# Substitutions in a minibinder against a Mycoplasmatota glutaredoxin

The target is a glutaredoxin from Mycoplasmatota, a member of a family of small thiol redox proteins. The sequence used may represent only one domain of it.

Target sequence: MSKLYMLTKPNCPNCSKLKLYLKTALHDQYKDDITIIDKEENYDLFFKMVKQHMVLALPVLIKDDDVLIDVSPQKVKAFLEKYTKKANE

The binder was an 89-residue minibinder, starting from this sequence: NNEKKERMIEVLYFLLDKVDESNLSDSDKAEIRKVLNNAASDIKKNSGGELVKAVKKMYREAIIYAKGDKELLKLAKKAKKDMLRILKQ

The predicted pose of the binder on its target:
Amino acid sequence: MSKLYMLTKPNCPNCSKLKLYLKTALHDQYKDDITIIDKEENYDLFFKMVKQHMVLALPVLIKDDDVLIDVSPQKVKAFLEKYTKKANE
Amino acid sequence: NNEKKERMIEVLYFLLDKVDESNLSDSDKAEIRKVLNNAASDIKKNSGGELVKAVKKMYREAIIYAKGDKELLKLAKKAKKDMLRILKQ
Repeated sequence: MSKLYMLTKPNCPNCSKLKLYLKTALHDQYKDDITIIDKEENYDLFFKMVKQHMVLALPVLIKDDDVLIDVSPQKVKAFLEKYTKKANE
Repeated sequence: NNEKKERMIEVLYFLLDKVDESNLSDSDKAEIRKVLNNAASDIKKNSGGELVKAVKKMYREAIIYAKGDKELLKLAKKAKKDMLRILKQ
């Protein structure tokens, strides 16, 4: 089963805002569904994903070929509901 | 081809890192990040002569906000030249 990724980097206010939204408004329910790839923690995989999907925006959510660059709360929730089984229950 | 686009994305990411390291205001940095992200999107979507146009547009827009940092202006010009050279190969 393919993973749902979030690309991040340190000192990224928008990355912090997304993480806070996931923890608070979404009650951490997707914690185990999201694989975080941080630029400083996993440089090689981070740049592989950047080059494969041709994205510079951070944070970004990725599932297979589907890339969510606009990480507004509504779009993030819809993206996670689309690609995880929790939304159907 | 996809390899050329990947090399161009690497050039854009290098420039993005230099923007983040620069002495520009937070507002100017945000505008250049937007320009570079738009350029990456244009490169992903287009081919042929449209890639040349995307690179030239990236440069024209980036220098508007990079005027306060001479080193960054040099790097933006080099990024343009490098990407155009990649497209010729």

The site on the target comprised helical residues Y43, F46, F47, V50, K51 and H53, loop residues K9, K39, M54, L56 and A57, and V67 in a strand. The binder faced it with helices 1 and 2. Each trial altered the running best and was compared with it. All structures and outcomes here are computed predictions, with no experimental testing behind them.

## Trial 1: L36→F

Binder L36, in helix 2, only grazed target L56. With phenylalanine there, the modelled interaction got weaker, and no reliable binding pose emerged. The rigid ring may have been too bulky, although such a marginal contact explains little.

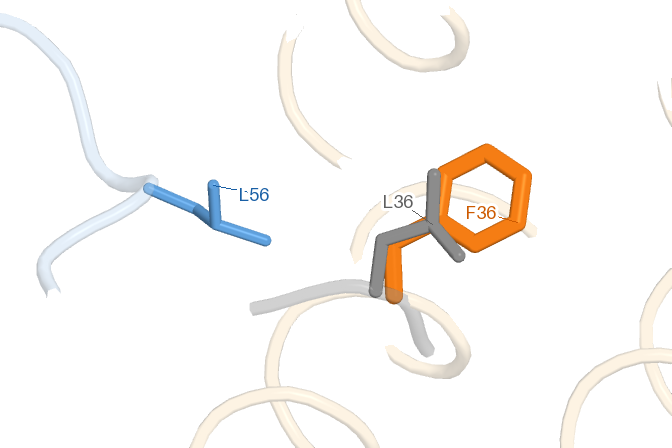
L36→F is shown beside target L56, with the old side chain gray, the new one orange and target residues blue, as in every close-up. Dashes in these pictures mark polar contacts in a single prediction; the text counts only contacts that most of the models share.

## Trial 2: I9→M

In helix 1, binder I9 rested against target M54. Methionine was predicted to diminish binding, and the complex could not be modelled with confidence. Both residues are hydrophobic, so the position may have depended on isoleucine's compact, branched shape.

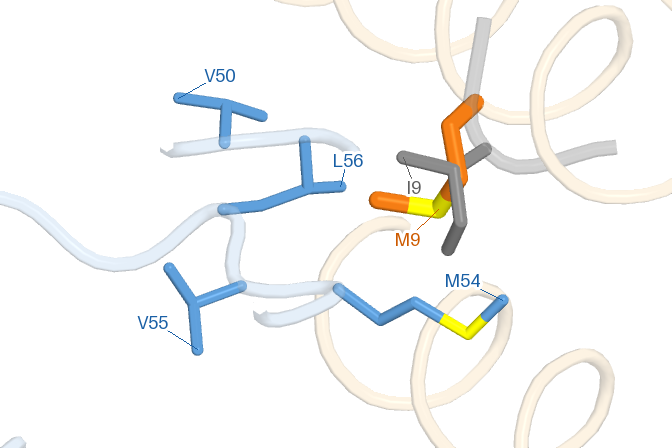
I9→M is shown with target V50, M54, V55 and L56.

## Trial 3: N2→Q/Y13→F/D17→E

All three positions lay in binder helix 1. N2 brushed target M54, Y13 sat among target K39, F46, F47, V50 and L56, and D17 formed a salt bridge with target K39. The modelled interaction got stronger, and this variant became the running best.

Q2 still only brushed M54, and F13 kept the tyrosine's partners. E17 retained the salt bridge and also packed against K39, while binder E10 gained contact with target F47. Dropping a hydroxyl may have suited the largely nonpolar surroundings, and glutamate offered more reach, but no single substitution could be credited.

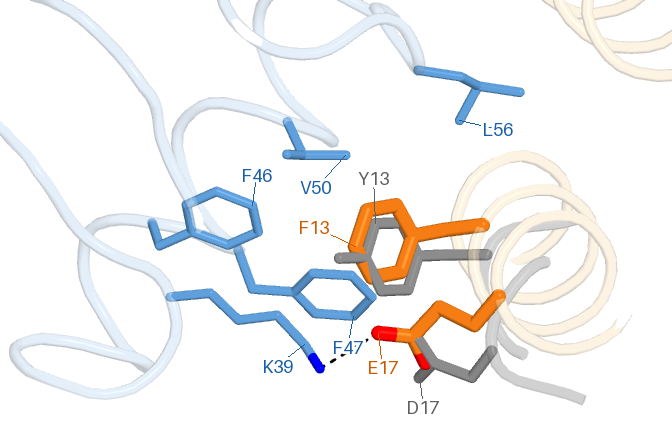
Y13→F and D17→E are shown with target K39, F46, F47, V50 and L56.

## Trial 4: F14→Y/K44→E

Binder F14, in helix 1, lay against target F47. Binder K44, in helix 2, hydrogen-bonded to the backbone of target H53 and leaned on target M54. Together the substitutions were predicted to diminish binding sharply, leaving no dependable pose.

Glutamate cannot donate a hydrogen bond to a backbone carbonyl as lysine can, and tyrosine put a polar group near an aromatic contact. Either could have been responsible.

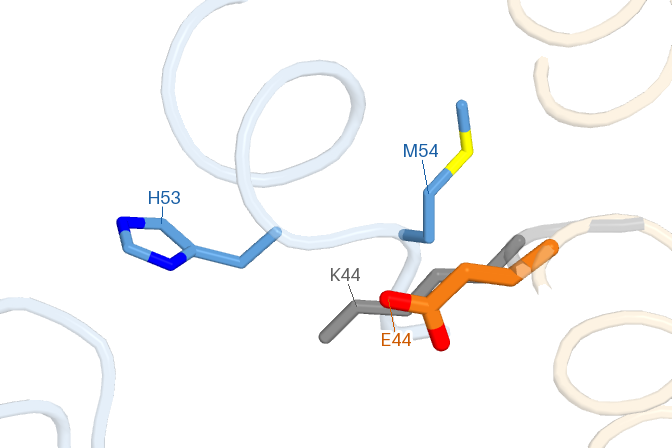
K44→E is shown with target H53 and M54.

## Trial 5: E10→P/F13→N/L36→K

Binder E10 touched target F47, F13 occupied the hydrophobic patch around target F46, F47, V50 and L56, and L36 skimmed target L56. The modelled interaction got much weaker, with no trustworthy placement of the binder.

Each change carried a plausible cost. Proline disrupts helices, asparagine cannot cover the surface that a phenyl ring does, and lysine brought charge near a nonpolar residue.

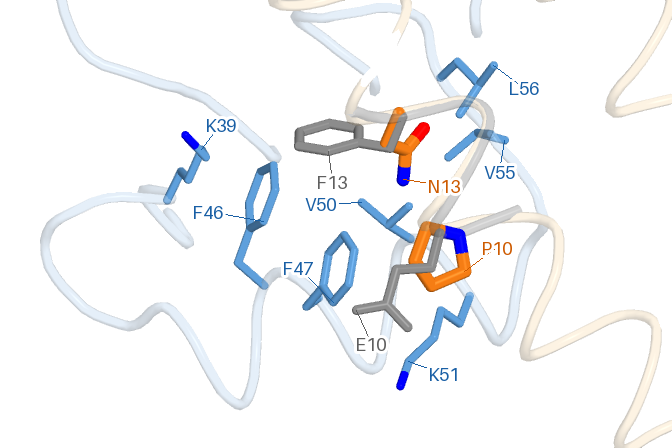
F13→N and E10→P are overlaid on the earlier design's pose, with target K39, F46, F47, V50, K51, V55 and L56.

## Trial 6: I32→L

Binder I32, in helix 2, had no persistent contact with the target. Leucine was predicted to boost binding greatly, and it was carried forward into the running best.

L32 made no lasting contact either, so the contacts did not explain the gain. Leucine favors helices more than the β-branched isoleucine does, and it may have steadied helix 2 or improved the binder's internal packing.

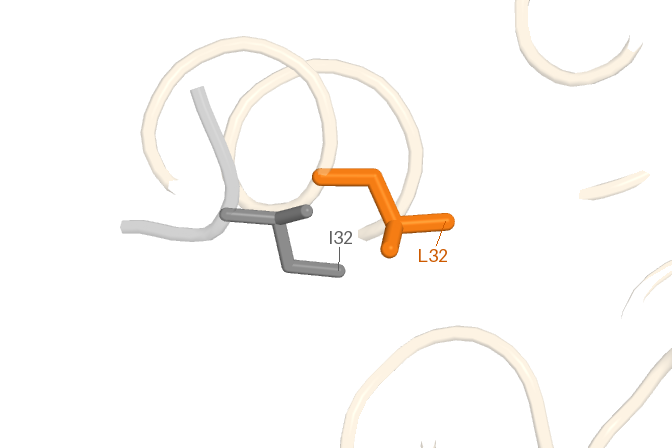
I32→L is shown with no target residue near enough to draw.

## Trial 7: F13→K/K44→S

By now binder F13 touched target Y43 as well as K39, F46, F47, V50 and L56. Binder K44 still met target M54 and the backbone of H53. A large weakening of the modelled interaction followed these substitutions, and no convincing pose remained.

Lysine probably fitted the hydrophobic patch poorly, and serine was likely too short to reach the target backbone. This trial could not separate the two effects.

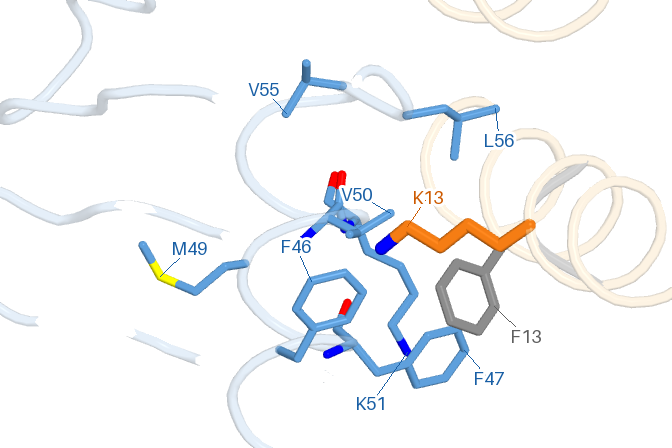
F13→K is overlaid on the earlier design's pose, with target F46, F47, M49, V50, K51, V55 and L56.

## Trial 8: R33→E/N37→A

In binder helix 2, R33 held a positive charge close to that of target K9. N37 lay against target L56 and A57 and hydrogen-bonded to the A57 backbone. The pair was predicted to boost binding and joined the running best.

E33 formed a salt bridge with target K9, and A37 kept both packing partners without the hydrogen bond. Elsewhere, binder E17 gained packing against target Y43, while binder E6 drew away from target K51. Turning repulsion into attraction was a likely benefit, and alanine suits both a helix and nonpolar neighbors, but neither change was tested alone.

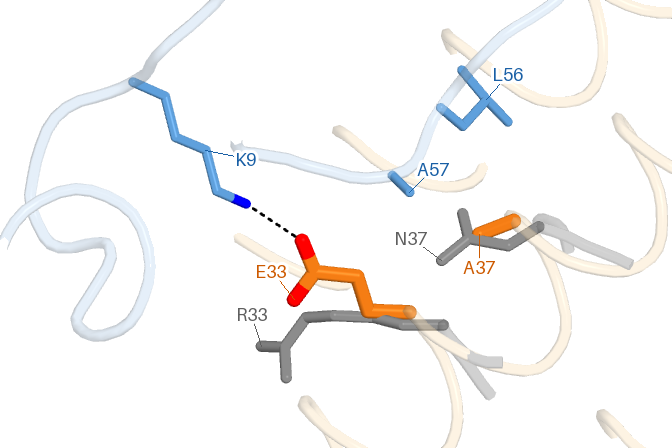
N37→A and R33→E are shown with target K9, L56 and A57.

## Trial 9: D20→E/A40→L

Binder D20, in helix 1, made a salt bridge with target K9, and binder A40, in helix 2, sat against target L56. The modelled interaction became far weaker, and the binder had no well-defined pose.

Leucine may have crowded a space that accommodated only a methyl group. Glutamate preserved the charge, but its extra length could have misplaced the carboxylate.

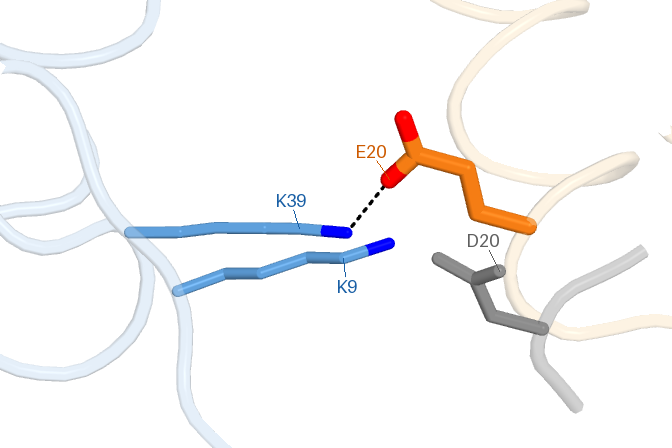
D20→E is shown with target K9 and K39.

## Trial 10: Q2→W

Binder Q2, at the start of helix 1, made only glancing contact with target M54. Tryptophan left predicted binding essentially unchanged and was not kept.

W2 did pack against M54. Contact near a helix end, where the chain is often mobile, may simply have been worth little.

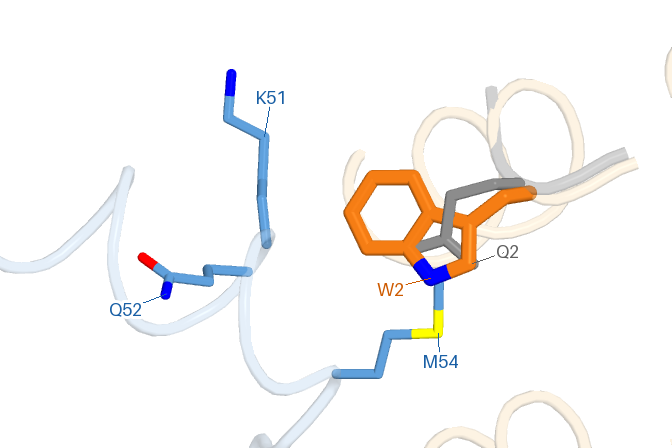
Q2→W is shown with target K51, Q52 and M54.

## Trial 11: F13→M

Binder F13 was nestled among target K39, Y43, F46, F47, V50 and L56. Methionine in its place was predicted to diminish binding substantially.

M13 reached only F47 and V50. Binder I9, F14 and E17 also lost their packing against target V50, F47 and K39, respectively. Hydrophobicity was evidently not enough, and the flat ring probably helped seat the surrounding helix.

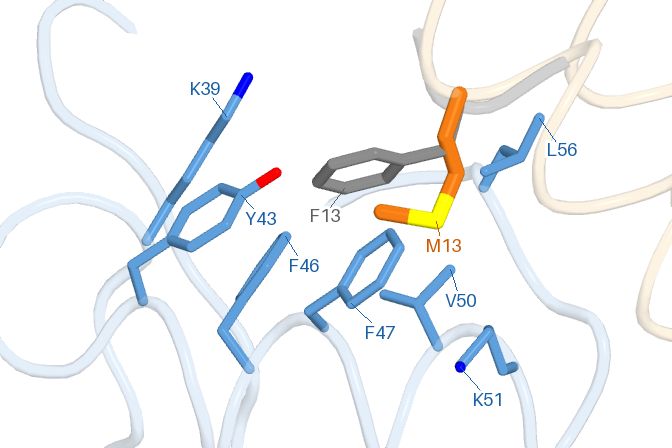
F13→M is shown with target K39, Y43, F46, F47, V50, K51 and L56.

## Trial 12: F13→K

Here lysine alone replaced the binder ring that spanned the patch from target F46 to L56. The modelled interaction got much weaker, and no credible pose was found.

This substitution was therefore sufficient for a loss like that in trial 7. The likely costs were the missing ring and a positive charge among nonpolar residues, close to target K39.

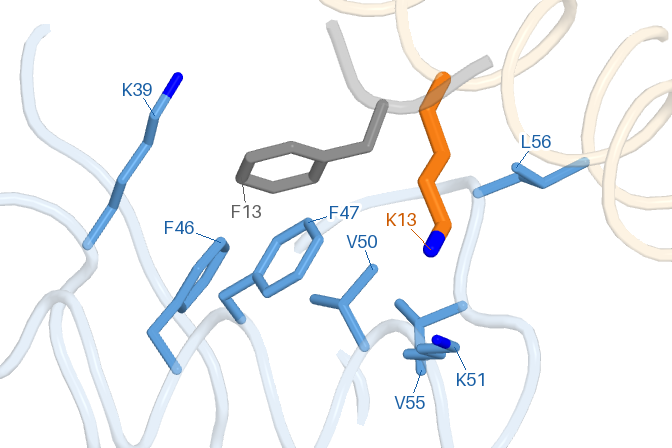
F13→K is shown with target K39, F46, F47, V50, K51, V55 and L56.

## Trial 13: K5→V/E10→W/E17→W

Along binder helix 1, K5 rested on target M54 and E10 on target F47. E17 packed against target K39 and Y43, with a salt bridge to the first and a hydrogen bond to the second. These substitutions were predicted to diminish binding heavily, and the binder could not be placed reliably.

Tryptophan at 17 removed the carboxylate behind both polar interactions. Two bulky rings may also have crowded the interface, and valine had less reach than lysine.

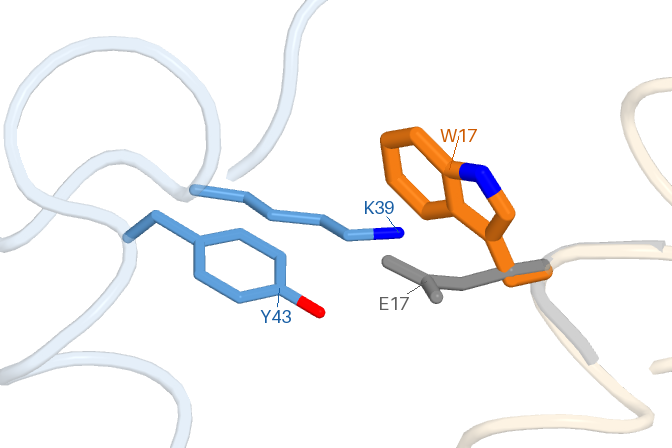
E17→W is overlaid on the earlier design's pose, with target K39 and Y43.

## Trial 14: E6→D/F13→K/D20→N

Binder E6 lightly touched target K51 and M54, F13 filled the hydrophobic patch, and D20 paired with target K9. The result was a far weaker modelled interaction without a dependable pose.

Asparagine gave up the charge needed for a salt bridge. However, F13→K had caused a large loss by itself, so little could be learned about its two companions.

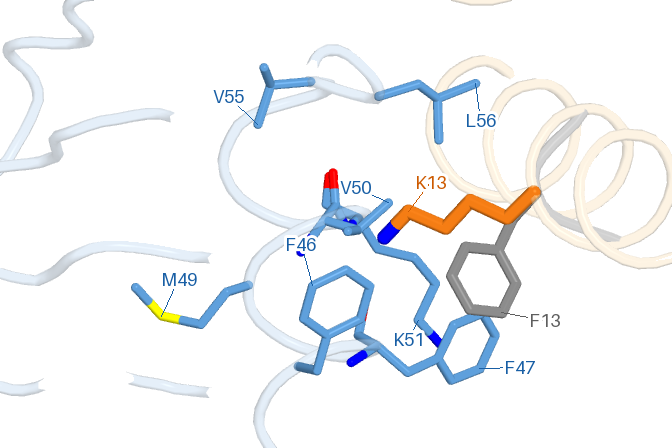
F13→K is overlaid on the earlier design's pose, with target F46, F47, M49, V50, K51, V55 and L56.

## Trial 15: Q2→N/E6→I/E17→D

Binder Q2 grazed target M54, E6 grazed target K51 and M54, and E17 engaged target K39 and Y43. The modelled interaction stayed about as strong, so the running best stood.

N2 packed against M54 and I6 against K51. D17 lost the glutamate's packing but kept its salt bridge and hydrogen bond. Binder D20 gained a salt bridge to target K39, while binder I9 lost contact with target V50. Either acid seemed workable at 17, although gains and losses may have cancelled.

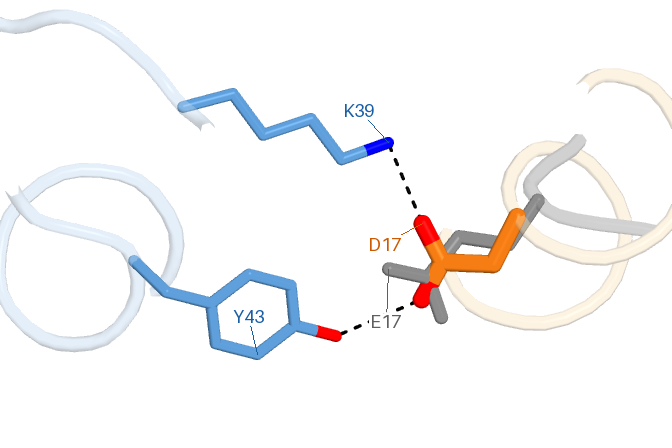
E17→D is shown with target K39 and Y43.

## Trial 16: L12→K

Binder L12, in helix 1, lay against target L56. Lysine was predicted to diminish binding severely, and the pose became uncertain.

Binder F13, A37 and A40 also touched L56, forming a nonpolar cluster around it. A charge there was probably costly to bury, and it may have disturbed the binder's own packing too.

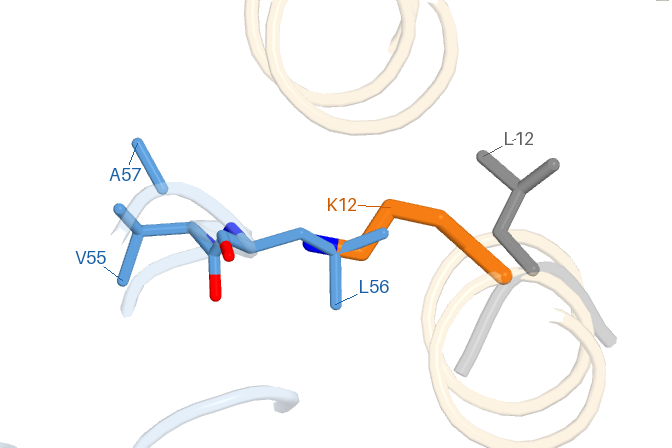
L12→K is overlaid on the earlier design's pose, with target V55, L56 and A57.

## Trial 17: K5→R/E10→K/D20→E

Binder K5 contacted target M54, E10 contacted target F47, and D20 bridged to target K9. With all three replaced, the modelled interaction got markedly weaker and yielded no reliable pose.

The charge reversal at 10 was one suspect, since target K51 lay nearby. D20→E had also appeared in trial 9, but was not isolated on either occasion.

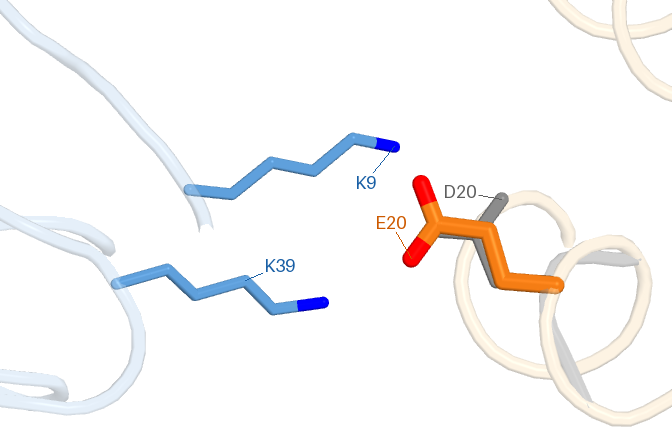
D20→E is overlaid on the earlier design's pose, with target K9 and K39.

## Trial 18: F13→W

Binder F13 reached from target K39 and Y43 across F46, F47, V50 and L56. The larger aromatic residue was predicted to diminish binding considerably.

W13 kept target F46, F47, V50 and L56, added L58 and hydrogen-bonded to the V55 backbone, but left K39 and Y43. Binder Q2 gained a hydrogen bond to the target Q52 backbone, and binder E6 and L16 packed against target K51 and L56, respectively. Meanwhile, binder I9 lost target V50, F14 lost target F47, and E17 lost its hydrogen bond to target Y43. The indole probably shifted helix 1 into a poorer fit despite the new contacts.

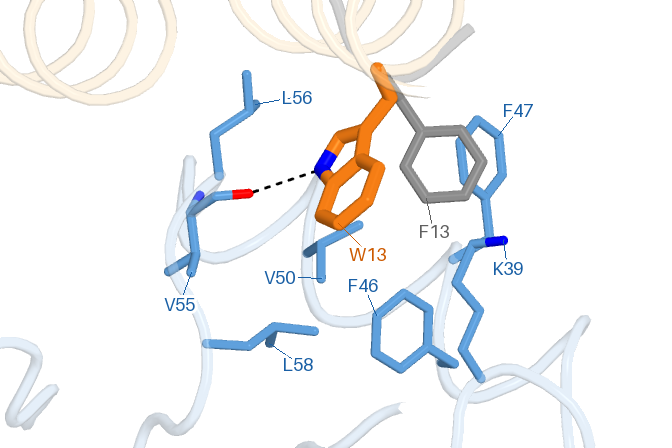
F13→W is shown with target K39, F46, F47, V50, V55, L56 and L58.

## Trial 19: F13→Q/E33→Q

Binder F13 covered the hydrophobic patch, and binder E33 held a salt bridge to target K9. The two glutamines made the modelled interaction much weaker.

Q13 touched only target F47 and L56, Q33 hardly reached target K9, and binder E17 lost its salt bridge to target K39. Reduced nonpolar packing and lost charge pairing could both have contributed.

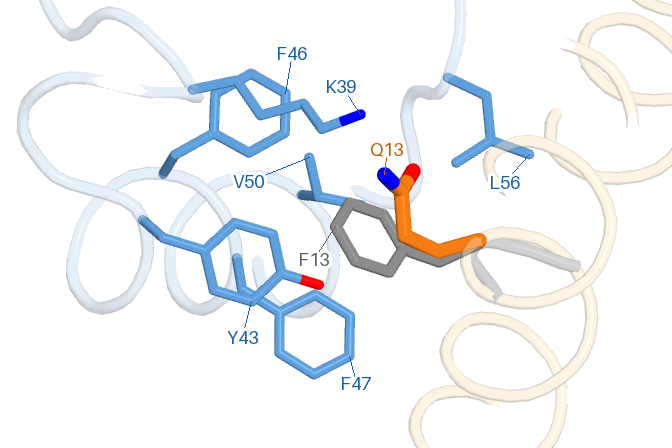
F13→Q is shown with target K39, Y43, F46, F47, V50 and L56.

## The final design

The best design overall came from trial 8 and carried N2→Q/Y13→F/D17→E/I32→L/R33→E/N37→A. Its interface was modelled with confidence, and it was predicted to bind far more strongly than the starting design.

Final sequence: NQEKKERMIEVLFFLLEKVDESNLSDSDKAELEKVLANAASDIKKNSGGELVKAVKKMYREAIIYAKGDKELLKLAKKAKKDMLRILKQ

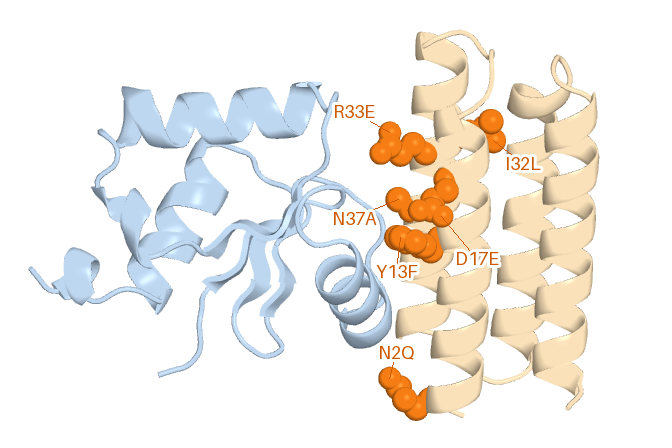
The final complex is shown with the target pale blue, the binder pale orange and the side chains that differ from the start as orange spheres.

## What this target wants from a binder

The predictions favored phenylalanine at binder position 13, set among target F46, F47, V50 and L56. Methionine, lysine and tryptophan each fared far worse alone, pointing to a need for shape as well as hydrophobicity. Around it, the preferred design used binder I9 against target V50 and M54, F14 against target F47, and L12 with the small A37 and A40 against target L56.

At the rim, the models favored acids facing target lysines: glutamate or aspartate at binder 17 for target K39, and binder D20 and E33 for target K9. Binder K44 supplied a hydrogen bond to the target H53 backbone. Support for these polar positions came from combined substitutions and was less direct. Leucine at binder 32 was strongly preferred to isoleucine despite having no steady target contact.

The predictions argued against positive charge at binder 12 or 13, methionine at 9 and phenylalanine at 36. Extra contact alone did not improve predicted binding, as the tryptophans at 2 and 13 showed.